Target, a HIT domain-containing protein: MEDCIFCKIIAGEIPSTKVYEDDDVVAFLDITQTTKGHTLVVPKKHYRNILAMTGEESAELFSKVPQIASKLVDKLHAKGMNILQNNEEIAGQTVFHTHIHLIPRYDENDGFIAKFTAHDYDLAEIAKQING

Starting binder, a 93-residue minibinder: HHHHDDDDEDDEEAFKRFKKSSFMQQLKYYYKSADALTRAFEKALEMAGLDEKEKEEYRKEFYQALKNDDPDYAYFILAMLIKLISEYKKKNQ

Predicted structure:
């Protein structure tokens, strides 16, 4: 936690450009601006990621997202929004403090690229493994 | 007068540790470009409770590191400012 960049942003020890703040959550602009207005929504309490949070803790965090996302879409005249929450390094997490990406969308060339590759897995077998 | 000359050795050792740290990786992730790093540096410089002479000394070191193509040292300077901001905020609370 002392060596967590997001904890230091929350404490005001690292500069950020904030767009929302309450007692539990802060939102600030991601520096890369993958698209215009790319925003991180961050709980003030330190959790590694969503896999380390209870359902109630997760609900508290995500309850703030609709109003922040709607404000971004409205004020920036976006046509849509992608919302990403990455858990662990293999899924793209580099800062191990829970954060939700809000990525406003304007057109197909705005800077966000999602790549999905289809695989021929047996869905019934997968469901059996999950459901036990 | 060598008990004050340890500052250079201490800075070199501190920098060596910083280069391998999780915090270094986080700063490089968040401030990915030289432009982003530079903007963060200038903003942190104004937050650290430094006088104008001290600010210019930090600017000289920071921009020299970028000019020397040593971005790791530039990130180290930013990390030092972040520590000073923490100390300044505690002293003025």
């Amino acid at each position: 936690m002392e060596d967590c960049i997001f904890c230091k942003i929350i404490a005001g020890e690292i500069p950020s450009t904030k767009v929302y703040e309450d007692d539990d959550v802060v939102a600030f602009l991601d520096i890369t601006q993958t698209t215009k207005g790319h925003t991180l929504v961050v709980p003030k309490k330190h959790y590694r990621n969503i896999l380390a949070m209870t359902g109630e803790e997760s609900a508290e965090l995500f309850s703030k997202v609709p109003q922040i996302a709607s404000k971004l879409v409205d004020k920036l005249h976006a046509k849509g929004m992608n919302i990403l929450q990455n858990n662990e390094e293999i899924a793209g997490q580099t800062v191990f403090h829970t954060h939700i990406h809000l990525i406003p969308r304007y057109d197909e060339n705005d800077g966000f690229i999602a790549k999905f590759t289809a695989h021929d897995y047996d869905l019934a077998e997968i469901a059996k493994q999950i459901n036990g | 007068h060598h008990h004050h000359d340890d500052d250079d050795e201490d800075d070199e050792e501190a920098f060596k540790r910083f280069k391998k740290s999780s915090f270094m990786q986080q700063l490089k992730y968040y401030y990915k470009s030289a432009d982003a790093l530079t903007r963060a540096f200038e903003k942190a410089l104004e937050m650290a409770g430094l006088d104008e002479k001290e600010k210019e000394e930090y600017r000289k070191e920071f921009y020299q590191a970028l000019k020397n193509d040593d971005p790791d040292y530039a990130y180290f300077i930013l990390a030092m400012l972040i520590k000073l901001i923490s100390e300044y905020k505690k002293k003025n609370q």

The site combines a nonpolar patch (target Ile5, Phe6, Ile9, Phe28 and Ile31) with a loop running from Gly12 to Thr17. Binder helix 2 covers the patch, while helices 3 and 5 meet the loop. All structures and binding outcomes here are predictions, not measurements. Every edit is made in the binder, and each mutant is compared with the baseline, the best design so far.

The first mutant carries Q26L and S86N. Gln26 hydrogen-bonds to the backbone of target Asp3 and Ile5, and Ser86 to target Glu13. Computed binding goes down sharply, and no reliable pose emerges. Leucine cannot make glutamine's hydrogen bonds, a plausible cause, though Asn86 may contribute.

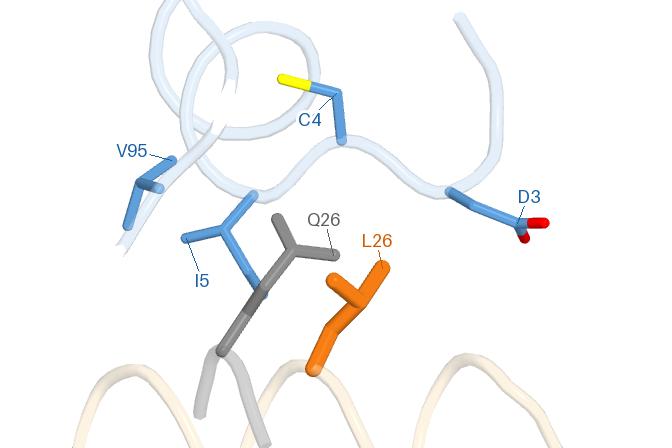
Q26L beside target Asp3, Cys4 and Ile5, with the old side chain gray, the new one orange and target residues blue. Dashes in these pictures mark polar contacts in a single prediction; a bond that most other predictions lack is treated as absent in the text.

Y31E replaces a tyrosine that lies against target Ile14 and hydrogen-bonds to the Pro15 backbone, while A44I enlarges an alanine grazing Pro15. The pair is predicted to destabilize the complex severely. Placement becomes uncertain; a charge near nonpolar residues or crowding at Pro15 could be responsible.

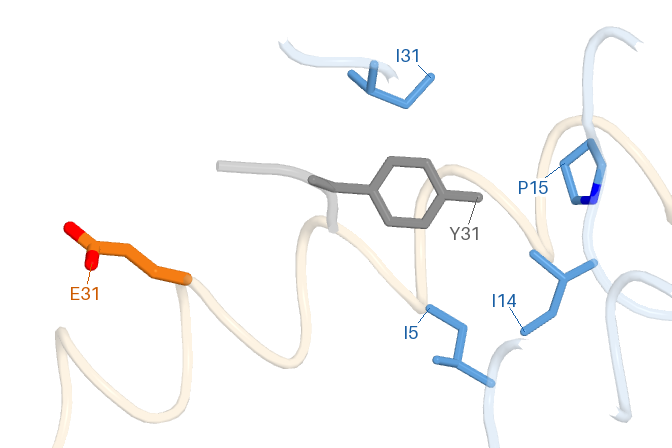
Y31E laid onto the earlier pose, near target Ile14, Pro15 and Ile31.

Y29L, A36P and I85K come next. Tyr29 rests on target Thr94 and Val95, Ala36 brushes Ile31, and Ile85 meets Glu13. The set is predicted to be tolerated. All the new side chains touch the target only lightly. Binder Leu27 gains target Ile5, while binder Tyr31 and Lys89 lose their loop contacts, suggesting some slack in the interface.

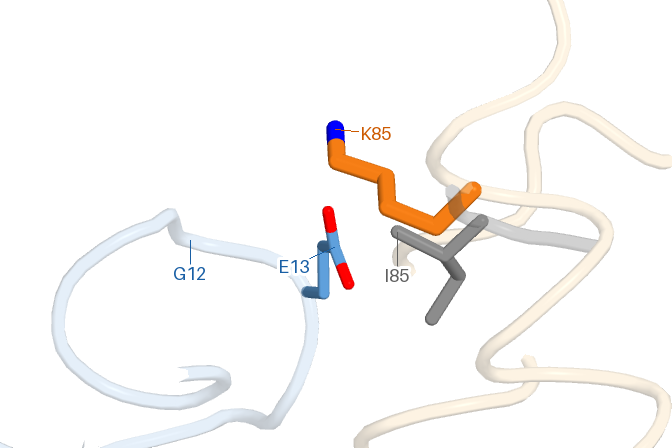
I85K near target Gly12 and Glu13.

Y30F removes the hydroxyl from a ring set among target Ile5, Phe6, Ile9, Phe28 and Ile31, and I85R changes the isoleucine beside Glu13. Predicted binding is weaker. Without a dependable pose, the effects of the two edits cannot be separated.

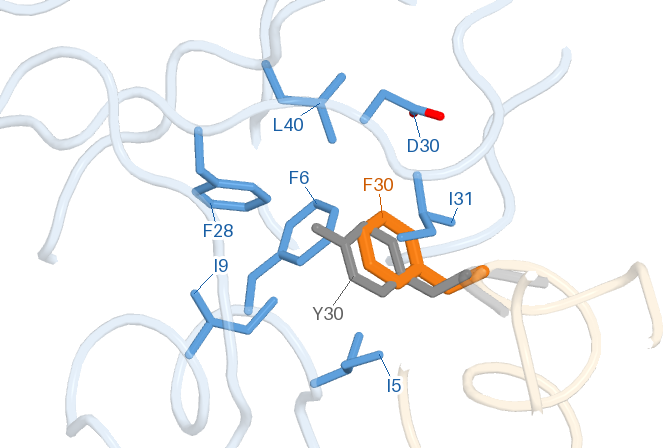
Y30F among target Ile5, Phe6, Ile9, Phe28 and Ile31.

F23H alters a ring that contacts target Asp3, Ile5 and Lys8. The edit is expected to hurt, and the model cannot place the binder confidently. The smaller, more polar histidine probably covers Ile5 and the aliphatic part of Lys8 less well.

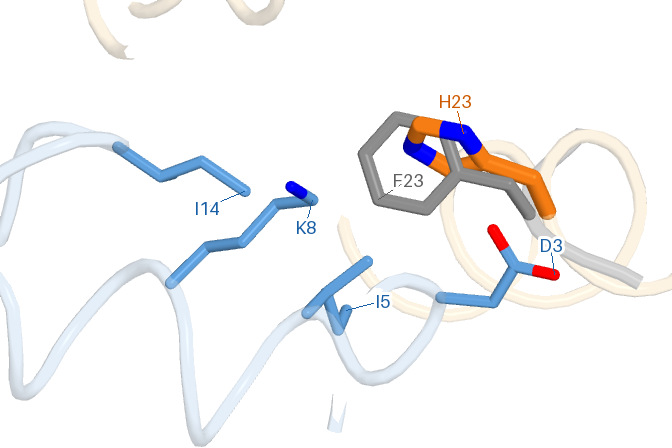
F23H beside target Asp3, Ile5 and Lys8.

L78F changes a helix 5 leucine with no persistent target contact. Computed binding goes up substantially, and this mutant becomes the baseline. Phe78 also stays off the target, but binder Leu27 gains target Ile5 and binder Tyr31 leaves Ile14 and Pro15. The larger ring may adjust how the binder's helices sit together, although the contacts do not explain the gain.

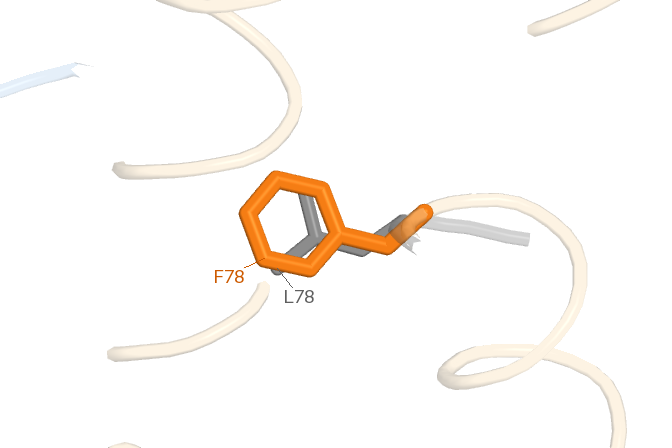
L78F, with no target residue close enough to draw.

Y30F is now paired with A36P, changing the tyrosine in the nonpolar patch and the alanine at the edge of target Ile31. The combination is predicted to be damaging. Phe30 keeps the ring's contacts and adds Phe28, and Pro36 settles against Ile31, so lost packing is not the evident cause. Both mutants containing Y30F lose ground, which suggests a role for the hydroxyl without isolating it.

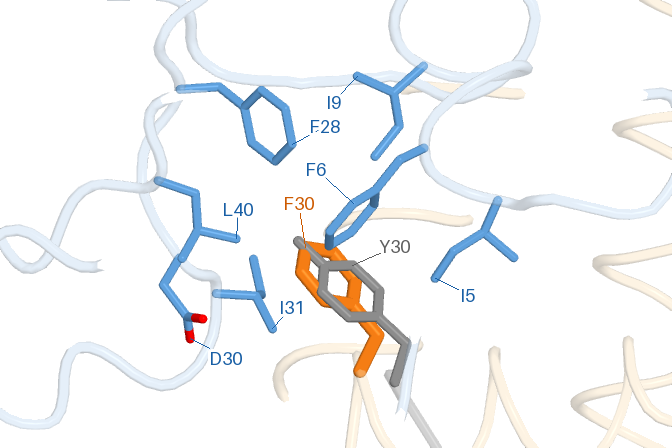
Y30F near target Ile5, Phe6, Asp30 and Ile31.

K43R and S86A both border the target loop. Lys43 lies on Pro15 and hydrogen-bonds to Thr17, and Ser86 hydrogen-bonds to Glu13. Predicted binding is stronger, and both edits enter the baseline. Arg43 keeps lysine's contacts and also bonds to the Ser16 backbone, while Ala86 still touches Glu13. Arginine's broad hydrogen-bonding head is a likely contributor, and the serine hydroxyl appears dispensable.

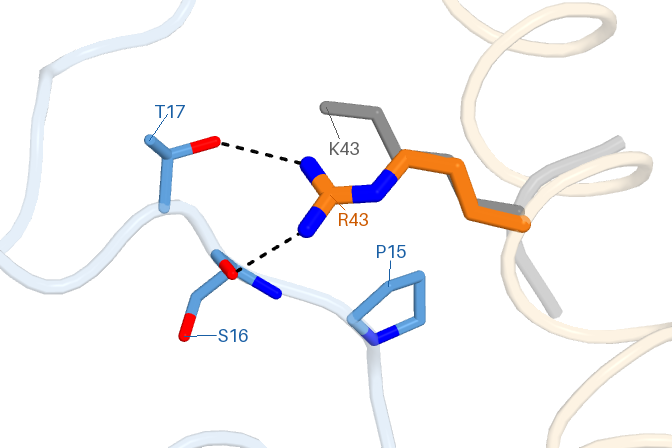
K43R beside target Pro15, Ser16 and Thr17.

D8G and K90R affect residues that make no lasting contact with the target. Computed binding is essentially unchanged. The replacements also stay clear, which probably explains the indifference.

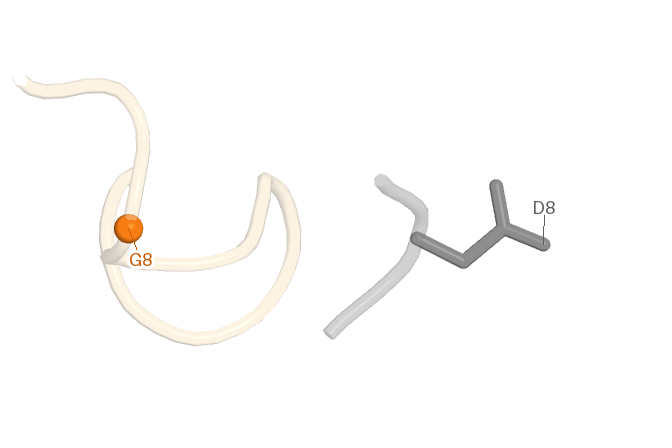
D8G, with the old binder laid onto the new pose and no target residue in range.

In helix 2, L27V shortens the leucine on target Ile5, and Y29F trims the tyrosine on Thr94. Together they are predicted to destabilize the complex. Both contacts survive, leaving the cause unclear; valine's shorter reach and lower helix propensity are possibilities.

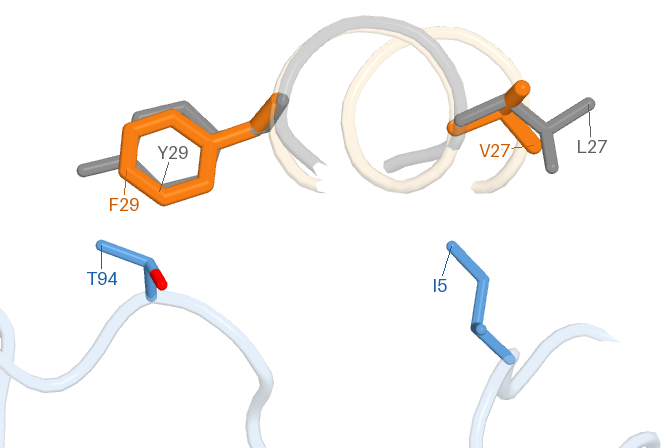
L27V and Y29F near target Ile5 and Thr94.

I82V and I85V each remove a methyl group, from Ile82 against target Lys8, Glu13 and Ile14 and from Ile85 against Glu13. Predicted binding holds steady. Val82 loses Lys8, but the loop contacts remain, so valine seems large enough. Neither edit is kept.

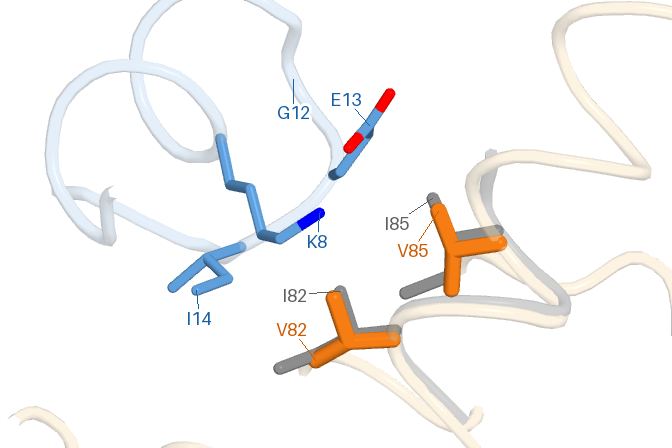
I82V and I85V beside target Lys8, Glu13 and Ile14.

R43Y replaces the arginine that covers target Pro15 and hydrogen-bonds to Ser16 and Thr17. Computed binding goes down steeply. Tyr43 still meets Pro15 but makes no hydrogen bond to the loop, implying that packing alone is insufficient here.

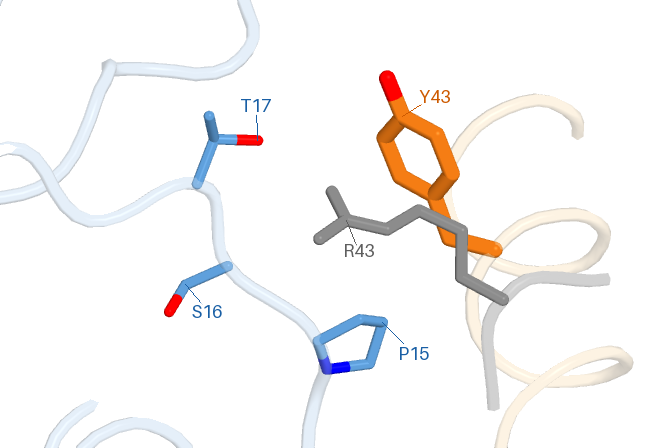
R43Y beside target Pro15, Ser16 and Thr17.

I85V alone shortens the side chain next to target Glu13. It is predicted to be tolerated, and the baseline stays as it is. Val85 preserves the contact, so the extra methyl apparently adds little.

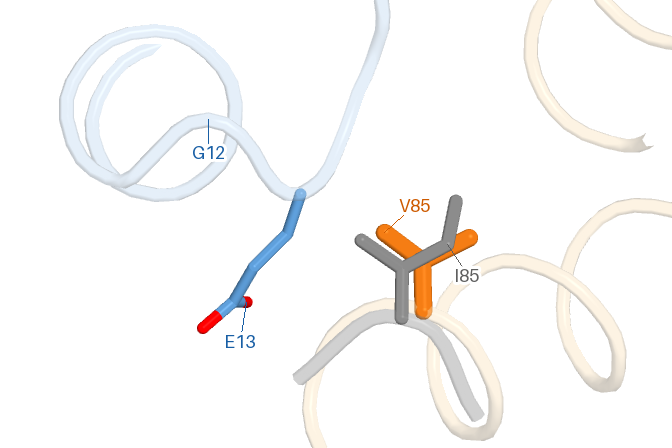
I85V near target Gly12 and Glu13.

Y29A and A40T are then combined with I85V. Tyr29 rests on target Thr94, Ala40 only skims Pro15, and Ile85 touches Glu13. The mutant is predicted to be advantageous and becomes the baseline. Ala29 largely withdraws, Thr40 packs against Pro15, and Val85 keeps Glu13. Binder Tyr30 now reaches target Leu40 and hydrogen-bonds to Asp30 and the Ile31 backbone. Since I85V alone is neutral, the gain probably involves better coverage of Pro15, room for Tyr30 to settle, or both.

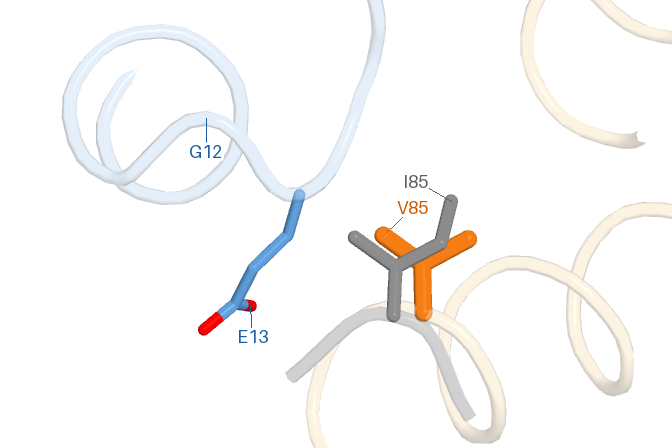
I85V, one of this mutant's edits, beside target Gly12 and Glu13.

L27A cuts back the leucine on target Ile5, and R43F replaces the arginine along Pro15, Ser16 and Thr17. The pair is expected to hurt badly. Ala27 scarcely reaches Ile5, and Phe43 retains only Pro15. Contacts shift elsewhere too, with binder Tyr30 losing target Ile5 and Asp30. The missing hydrogen bonds at position 43 echo R43Y, though L27A may add to the damage.

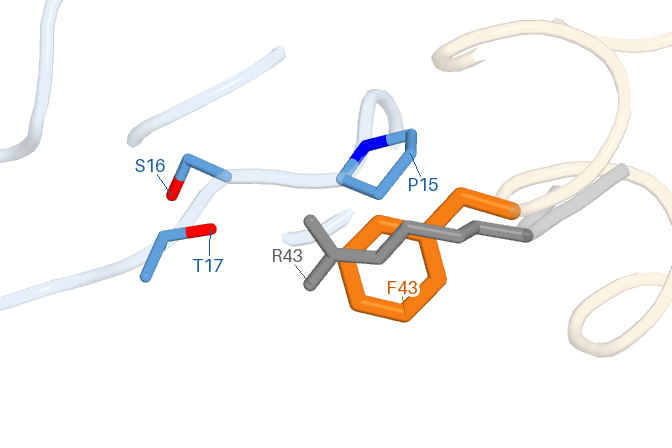
R43F beside target Pro15, Ser16 and Thr17.

M80R changes a methionine away from the interface, and I82V the isoleucine on target Ile14. Computed binding stays about level. Arg80 makes no steady contact, and Val82 touches Glu13 and Ile14. Binder Tyr30 loses its bond to target Asp30, suggesting that this particular bond is not essential.

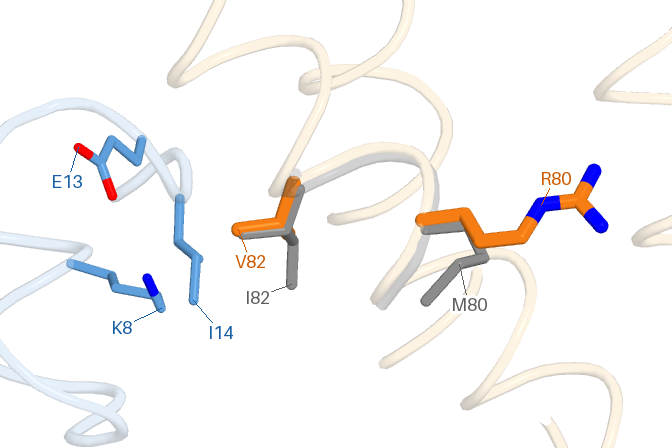
I82V and M80R, with target Lys8, Glu13 and Ile14.

D51S, Q64R and K83D alter the charge at positions with no regular target partner. Predicted binding is neither stronger nor weaker. The new residues find no partner either, so these charges appear to matter little in combination.

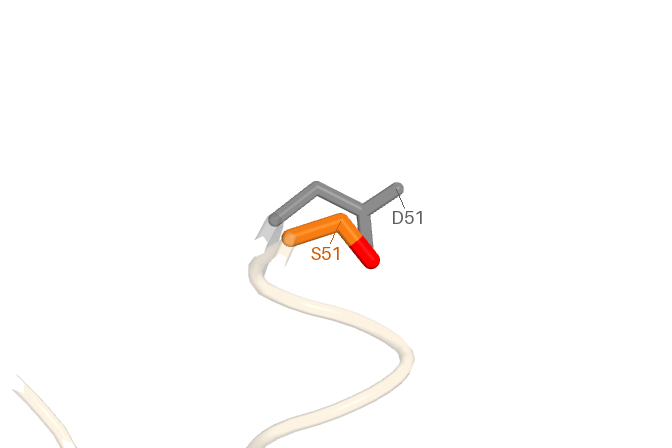
D51S, with no target residue near enough to show.

I82V alone trims the residue against target Ile14. The edit is predicted to be neutral and is not carried forward. Val82 contacts Lys8, Glu13 and Ile14, again suggesting that either branched side chain serves.

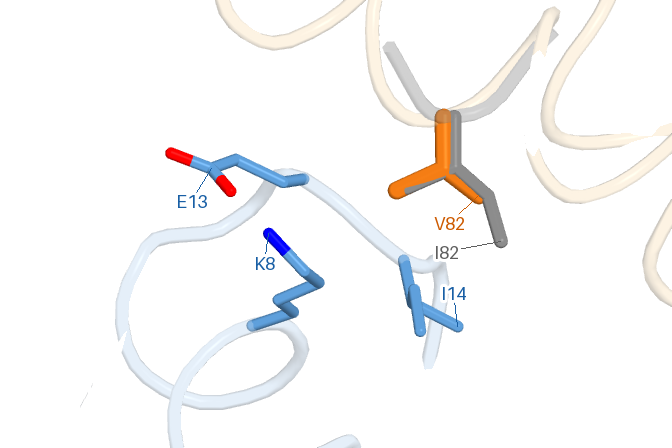
I82V beside target Lys8, Glu13 and Ile14.

H2N, D5G and D69N change binder loop residues that do not consistently meet the target. Computed binding hardly moves. The replacements likewise remain outside the interface, the likely reason.

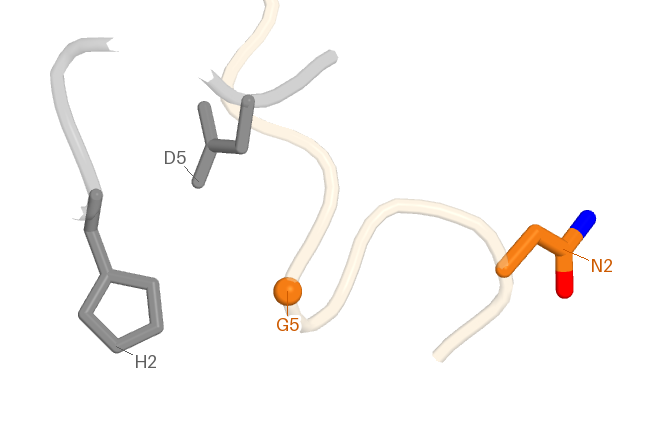
H2N and D5G, with the old binder laid onto the new pose and no target residue in range.

The best design carries Y29A, A40T, K43R, L78F, I85V and S86A. Its predicted binding is much stronger than that of the starting binder, and its interface is modelled with confidence.

Final binder: HHHHDDDDEDDEEAFKRFKKSSFMQQLKAYYKSADALTRTFERALEMAGLDEKEKEEYRKEFYQALKNDDPDYAYFIFAMLIKLVAEYKKKNQ

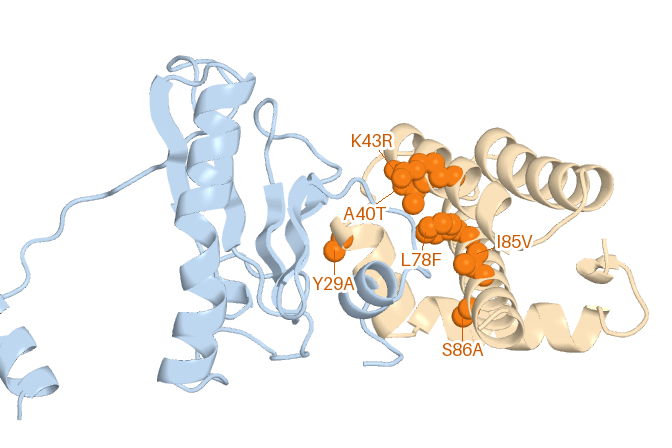
The final complex, with the target pale blue, the binder pale orange and side chains that differ from the start as orange spheres.

The predictions favor a binder that covers the nonpolar patch and hydrogen-bonds to the adjoining loop. Around target Ile5, they favor Phe23 and Leu27 for packing and Gln26 for backbone hydrogen bonds. Binder Tyr30 supplies both a ring for the patch and a hydroxyl near target Asp30 and Ile31. The evidence at positions 26, 27 and 30 comes only from combined edits.

Along the loop, the clearest preference is Arg43, a long hydrogen-bond donor that reaches target Ser16 and Thr17, with binder Thr40, Ala44 and Met47 around Pro15. Isoleucine or valine suffices at positions 82 and 85, and alanine at 29 and 86. Phe78 is strongly favored despite lying off the interface, whereas the other remote edits change little. The predictions argue against aromatic residues at 43 and histidine at 23 and, less directly, against shortening Leu27, removing the polar groups of Gln26 or Tyr30, or combining Glu31 with Ile44.